Designing a nanobody against DinB

The target was the damage-inducible protein DinB, or possibly one domain of it. The site lay across its helices and neighbouring loops, and the binder was a nanobody (VHH) of 126 residues. All structures and outcomes here came from computer prediction, and real binding may differ.

Target sequence: MSATTVSNAILSKPVISSPARASAVDTLKMLVRYKAWANALTFNSVMQLPEGEALRPRQTRFGNMVHTLNHVYVIDDIFQHHLLGKKHGYTARNTEITPAFDELWQAVQVMDRWYVDVVDSWSDEDLATAVHFEFVGGGQGVMTREEIVLHIVNHGTYHRGFVGDMMYQVPVTPPSNDLPVYIRDCHRQGG

Starting nanobody: EVQLVESGGGLVQAGDSLRLSCTASGRTDEIQVTAWFRQAPGKEREFVSVISRSGRRTDYADSVRGRFSISADSAKNTVYLQMNSLKPEDTAVYYCAVSFHLFTASSTRVDGMDHWGQGTQVTVSS

Residues are numbered sequentially along each chain, not by an antibody scheme. In the starting model, the binder's CDR1 loop met target Q106, A107, V110 and R113, while CDR2 faced the acidic target pair D102 and E103. In CDR3, binder H101 hydrogen-bonded to target D77 and Q80, and binder L102 lay against target Y73, P99, E103, L104 and A107. Each step mutated the best design so far, called the parent, and was compared with it.

Step 1. The mutant with E to D at position 30, Q to Y at position 32 and S to T at position 106 was predicted to be strongly affinity-reducing. In the parent, binder E30 had formed a salt bridge with target R113 and touched V110, binder Q32 had rested on target Q106 and A107, and binder S106 had no stable contact. A bulky tyrosine may have crowded the helix, but the mutant could not be placed reliably and no single mutation could be blamed. The parent stayed.

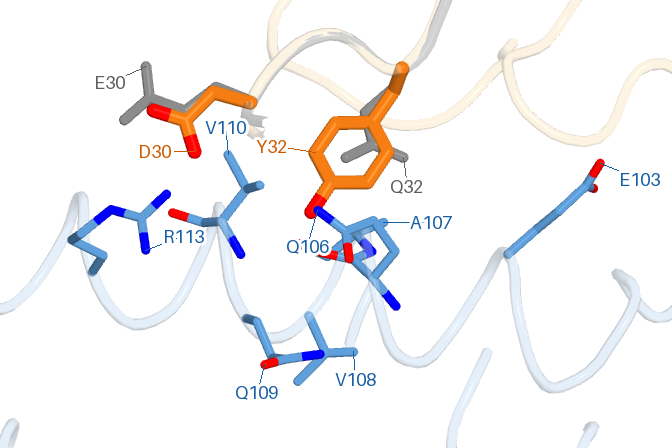
Q to Y at position 32 and E to D at position 30, overlaid on the parent's pose near target Q106, A107, V110 and R113, with old side chains gray, new ones orange and target residues blue. Only one of the repeated predictions is pictured each time, with dashes for its possible hydrogen bonds; the text goes by what most predictions agree on, which may be fewer bonds.

Step 2. Following R to I at position 27, F to L at position 100 and R to K at position 109, predicted binding was severely impaired. Binder R27 had sat near the like-charged target R113, binder F100 had grazed target V110, and binder R109 had brushed target K87, H88 and G89. These marginal contacts did not explain the loss, and no dependable pose emerged. The mutant was dropped.

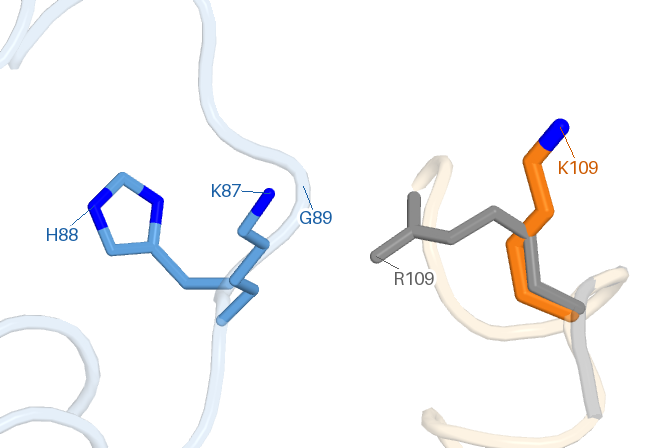
R to K at position 109, overlaid on the parent's pose beside target K87, H88 and G89.

Step 3. In silico, E to F at position 30 with T to K at position 104 left expected affinity about the same. Binder F30 still touched target V110 but could not pair with R113. In CDR3, K104 traded packing on target Y90 for a hydrogen bond to H81, and binder F103 settled against target Y73, Y90 and T95. The gains may have offset the lost salt bridge. The parent was retained.

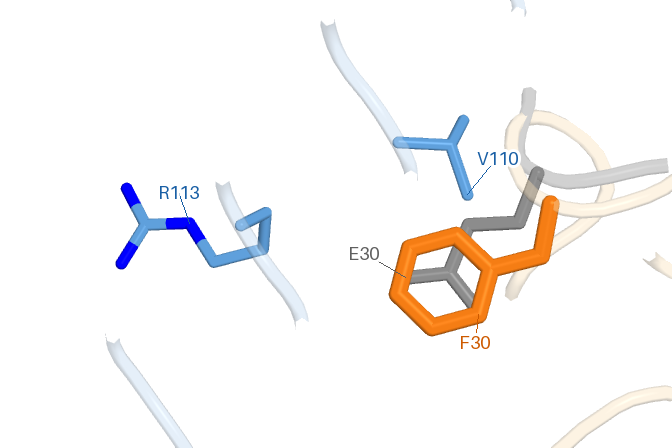
E to F at position 30, with target V110 and R113.

Step 4. The mutant with E to Y at position 30 and R to F at position 56 was classed as sharply affinity-reducing in the prediction. Its pose was uncertain. Both mutations removed charges that had formed salt bridges: binder E30 with target R113, and binder R56 with target D102 and E103. Since an aromatic ring at position 30 had been tolerated in step 3, suspicion fell more on losing R56, though this was not isolated. Neither mutation was kept.

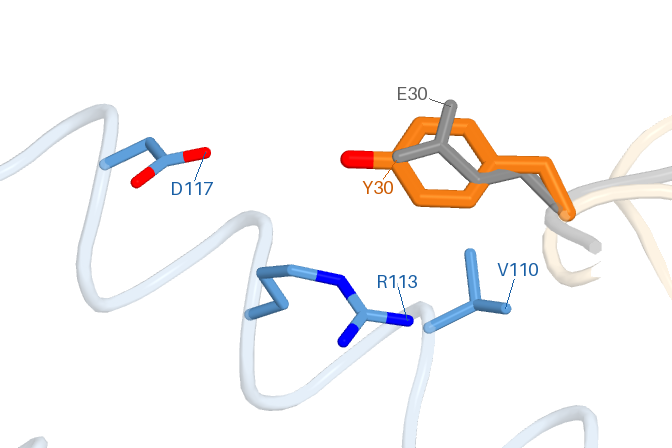
E to Y at position 30, with target V110, R113 and D117.

Step 5. After S to N at position 54 and F to W at position 100, the complex showed much weaker predicted binding. Binder S54 had fitted against target E103 and hydrogen-bonded to it, while binder F100 had only skimmed target V110. Both replacements were larger and may have lacked room, but there was no trustworthy pose in which to check. The parent stood.

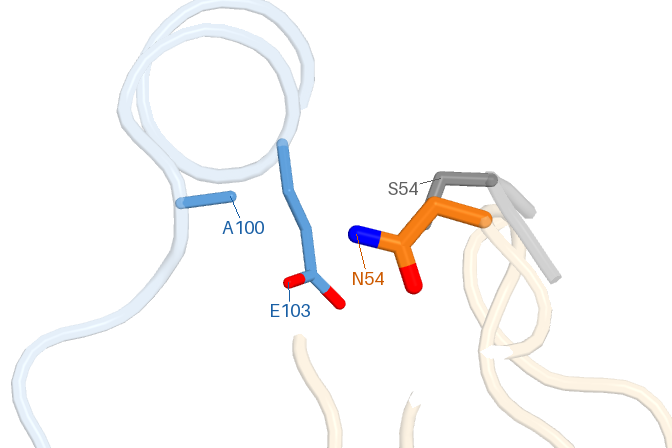
S to N at position 54, with target A100 and E103.

Step 6. In silico, R to Y at position 109 raised expected affinity. The CDR3 arginine had lightly touched target K87, H88 and G89, and the tyrosine made no lasting contact. Elsewhere, binder F103 gained packing against target N70, Y73 and V74, while binder H101 stopped packing on target Q80 and binder L102 on target E103. The benefit was probably indirect, perhaps from a resettled loop or from removing a positive charge near target K87. This mutant became the parent.

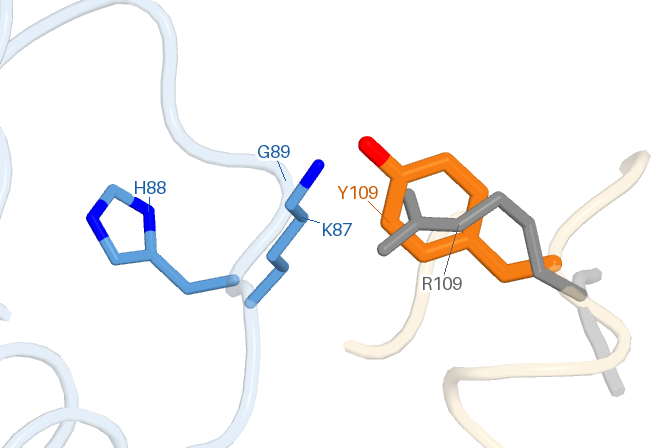
R to Y at position 109, with target K87, H88 and G89.

Step 7. The mutant with E to A at position 30 and H to L at position 101 was predicted to be heavily affinity-reducing. Alanine could not maintain the salt bridge to target R113, and leucine's side chain could not replace the histidine's hydrogen bonds to target D77 and Q80. A hydrocarbon facing those polar groups was a plausible cause, although the mutations came together and left no convincing pose. Both were discarded.

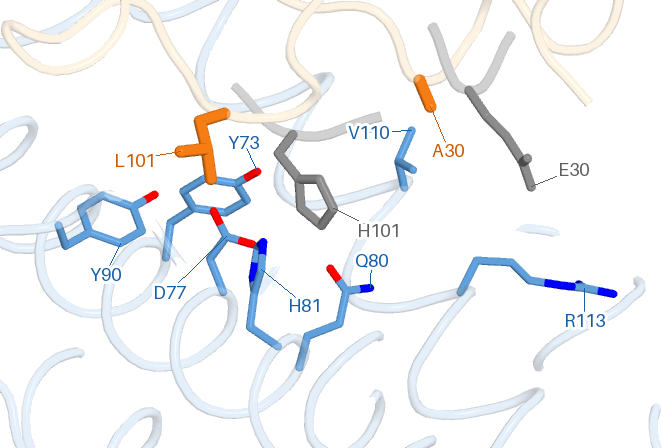
H to L at position 101 and E to A at position 30, with target D77, Q80, H81, V110 and R113.

Step 8. Following Q to L at position 32 and S to R at position 52, predicted binding was essentially unchanged. Binder L32 gave up a hydrogen bond to target Q106 and packed on Q106, A107 and V110. Binder R52 turned a hydrogen bond with target E103 into a salt bridge. Both suited their surroundings, but losses may have cancelled the gains: binder D29 and R53 came away from target Q106, and binder L102 from target L104. The parent did not change.

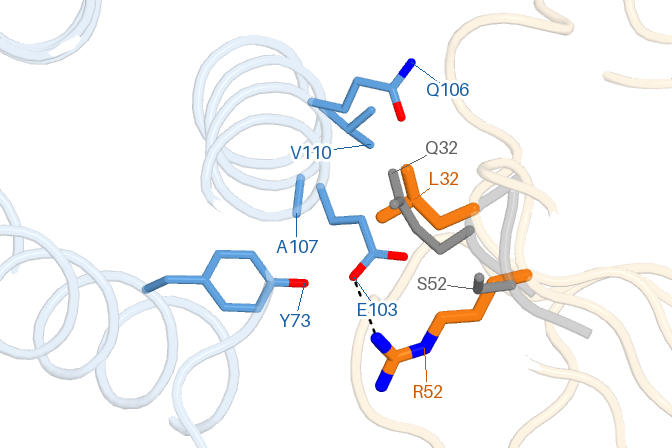
Q to L at position 32 and S to R at position 52, with target E103, Q106, A107 and V110.

Step 9. In silico, Q to L at position 32 with H to N at position 101 increased expected affinity. Binder L32 lay against target Q106 and A107, a largely nonpolar contact that suited leucine, although binder Q32's and D29's hydrogen bonds to target Q106 were lost. The smaller binder N101 kept the hydrogen bonds to target D77 and Q80 without packing on H81. The credit could not be divided, and both mutations passed into the new parent.

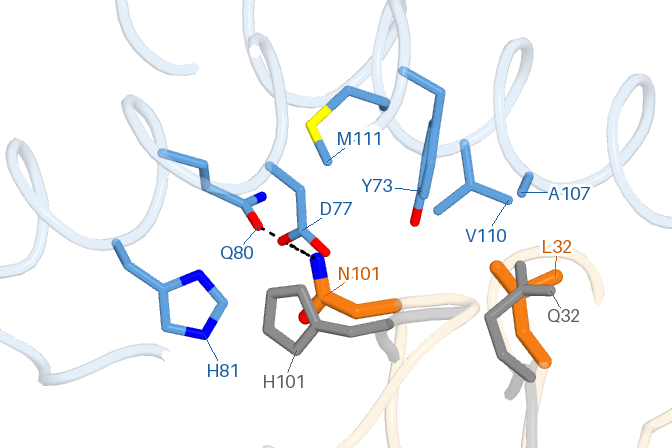
H to N at position 101 and Q to L at position 32, with target D77, Q80, H81, A107 and V110.

Step 10. The mutant with N to H at position 101 and A to S at position 105 was computed to be roughly affinity-neutral. The restored histidine hydrogen-bonded to target D77 and Q80, as the asparagine had. Binder A105 had just reached target G89, and serine held no steady contact. This suggested that either neutral hydrogen-bonding residue could serve at position 101. The parent, with N101, was kept.

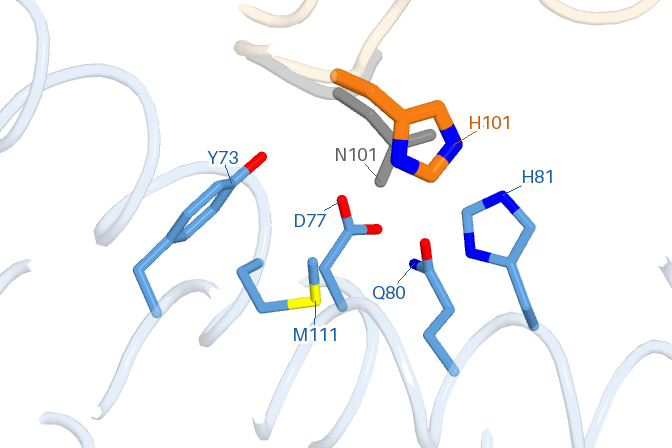
N to H at position 101, with target Y73, D77, Q80 and H81.

Step 11. Following S to R at position 52, R to K at position 57 and S to V at position 106, the complex showed improved predicted binding. Binder S52 had by now only grazed target E103, and R52 formed a salt bridge with it. Binder positions 56 and 57 lost their own bridges to that glutamate, with R56 gaining contact with target A100. Neither binder K57 nor V106 engaged the target steadily. Position 52 may have offered a better approach to target E103, but R52 had also been in the neutral step 8, so it could not take sole credit. All three mutations entered the parent.

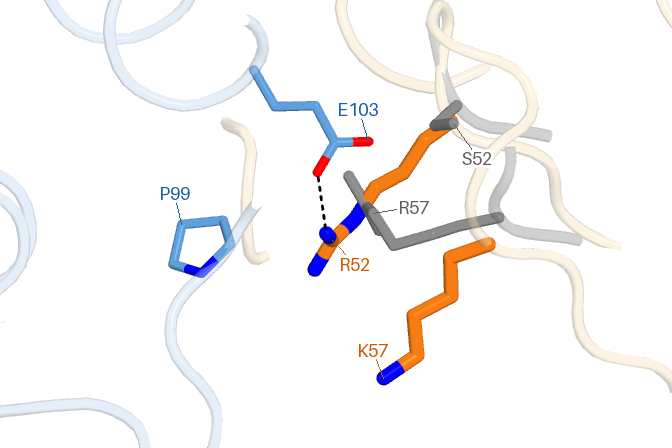
S to R at position 52 and R to K at position 57, with target P99 and E103.

Step 12. In silico, S to R at position 54 lowered expected affinity. The serine's hydrogen bond and close fit to target E103 gave way to a salt bridge with target D102, which binder R56 lost in turn. Binder L32 also slipped off target V110, although binder D29 regained its backbone bond to target Q106. The new arginine seemed merely to displace an existing partner, at the cost of a useful small residue. The parent stayed.

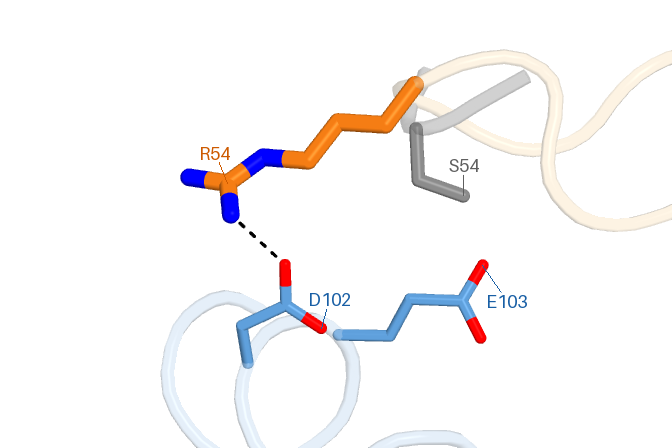
S to R at position 54, with target D102 and E103.

Step 13. The mutant with F to I at position 103 was predicted to be strongly affinity-reducing. In the parent, this CDR3 phenylalanine had nestled among target N70, Y73, V74, Y90, T95 and P99. Isoleucine made no stable contact with any of them. Being hydrophobic was apparently not enough, and the pocket probably needed the reach and flat face of a ring. The mutation was rejected.

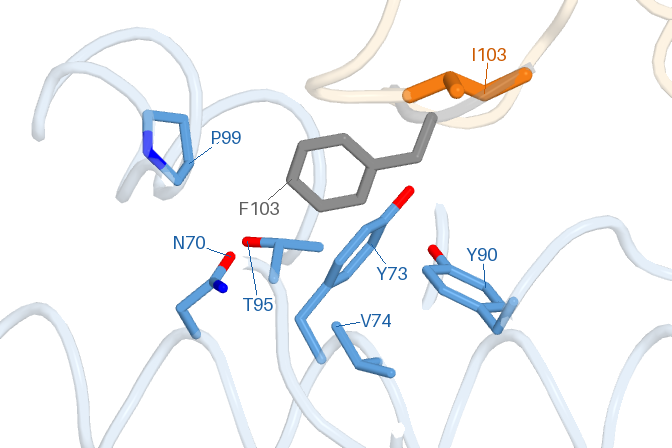
F to I at position 103, with target N70, Y73, V74, Y90, T95 and P99.

Step 14. After E to D at position 30, R to K at position 56 and F to L at position 103, modelled binding was impaired. Binder D30 preserved the contacts with target V110 and R113, though binder D29 lost its bridge to the latter. Binder K56 still paired with target D102 but no longer packed on A100 or E103. Binder L103, like isoleucine, failed to hold the pocket, making it the likeliest cause. The parent was retained.

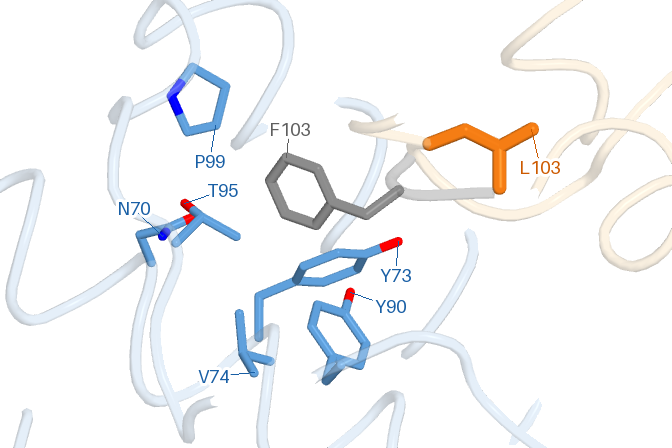
F to L at position 103, with target N70, Y73, V74, Y90, T95 and P99.

Step 15. In silico, L to P at position 32 with N to S at position 101 greatly lowered expected affinity. Binder L32 had covered target Q106, A107 and V110, and binder N101 had bonded to target D77 and Q80. Proline may have distorted CDR1, and serine may have been too short to reach, but the pose was too uncertain to tell. Neither was carried forward.

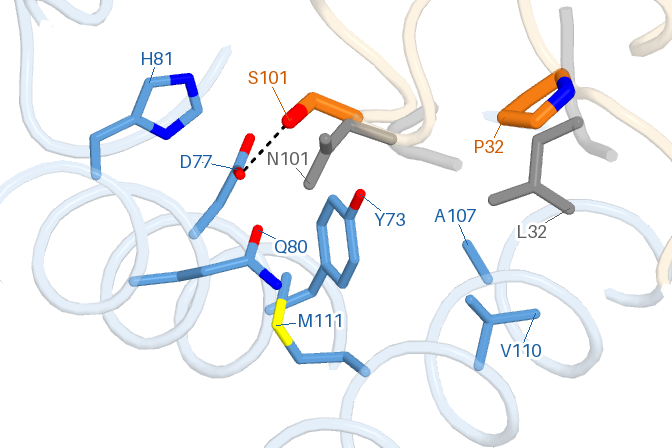
N to S at position 101 and L to P at position 32, with target D77, Q80, A107 and V110.

Step 16. The mutant with N to R at position 101 and F to L at position 103 was computed to be severely affinity-reducing. Binder R101 formed a salt bridge with target D77 and hydrogen bonds to H81 and the H88 backbone, but lost the bond to Q80. Binder L103 again had no steady contact, and the whole nanobody shifted. The new polar contacts apparently could not make up for the vacated pocket, and the long arginine may itself have disturbed the fit. The parent stood.

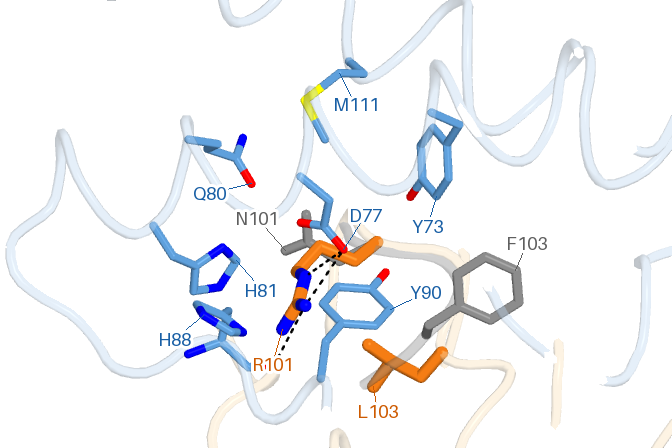
N to R at position 101 and F to L at position 103, with target Y73, D77, Q80, H81, H88 and Y90.

The best design was that of step 11, which carried L32, R52, K57, N101, V106 and Y109. It was predicted to bind far better than the starting nanobody, and its interface was modelled with confidence.

Final nanobody: EVQLVESGGGLVQAGDSLRLSCTASGRTDEILVTAWFRQAPGKEREFVSVIRRSGRKTDYADSVRGRFSISADSAKNTVYLQMNSLKPEDTAVYYCAVSFNLFTAVSTYVDGMDHWGQGTQVTVSS

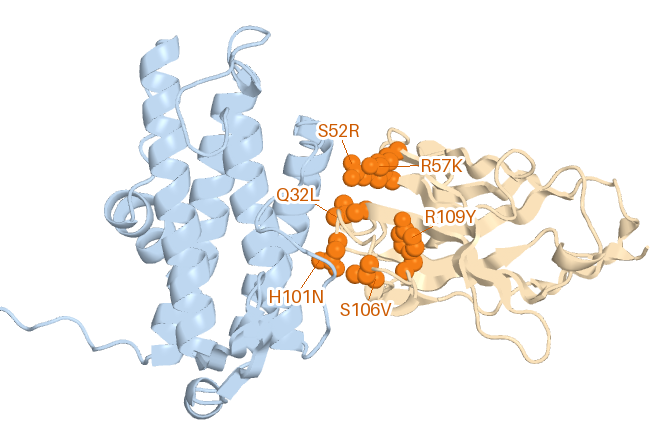
The whole final complex, with the target pale blue, the binder pale orange and side chains that differ from the start as orange spheres.

The predictions favored a CDR3 that put phenylalanine at binder position 103 into the pocket around target Y73, V74 and Y90, with binder L102 alongside on target Y73, P99 and A107. At binder position 101, they favored asparagine or histidine, hydrogen-bonding to target D77 and Q80. Tyrosine was preferred to arginine at binder position 109, despite making no steady contact.

In CDR2, the favored arrangement set binder R52 against target E103 and binder R56 against target D102, with a small serine at position 54. In CDR1, it placed binder L32 on target Q106, A107 and V110, and the acidic binder D29 and E30 beside target R113, although position 30 showed some tolerance.

The clearest things to avoid in the predictions were an aliphatic replacement for binder F103 and an extra arginine at position 54. Tyrosine or proline at 32, phenylalanine at 56, replacements for F100, and leucine, serine or arginine at 101 also deserved caution, though each fared badly only alongside other mutations.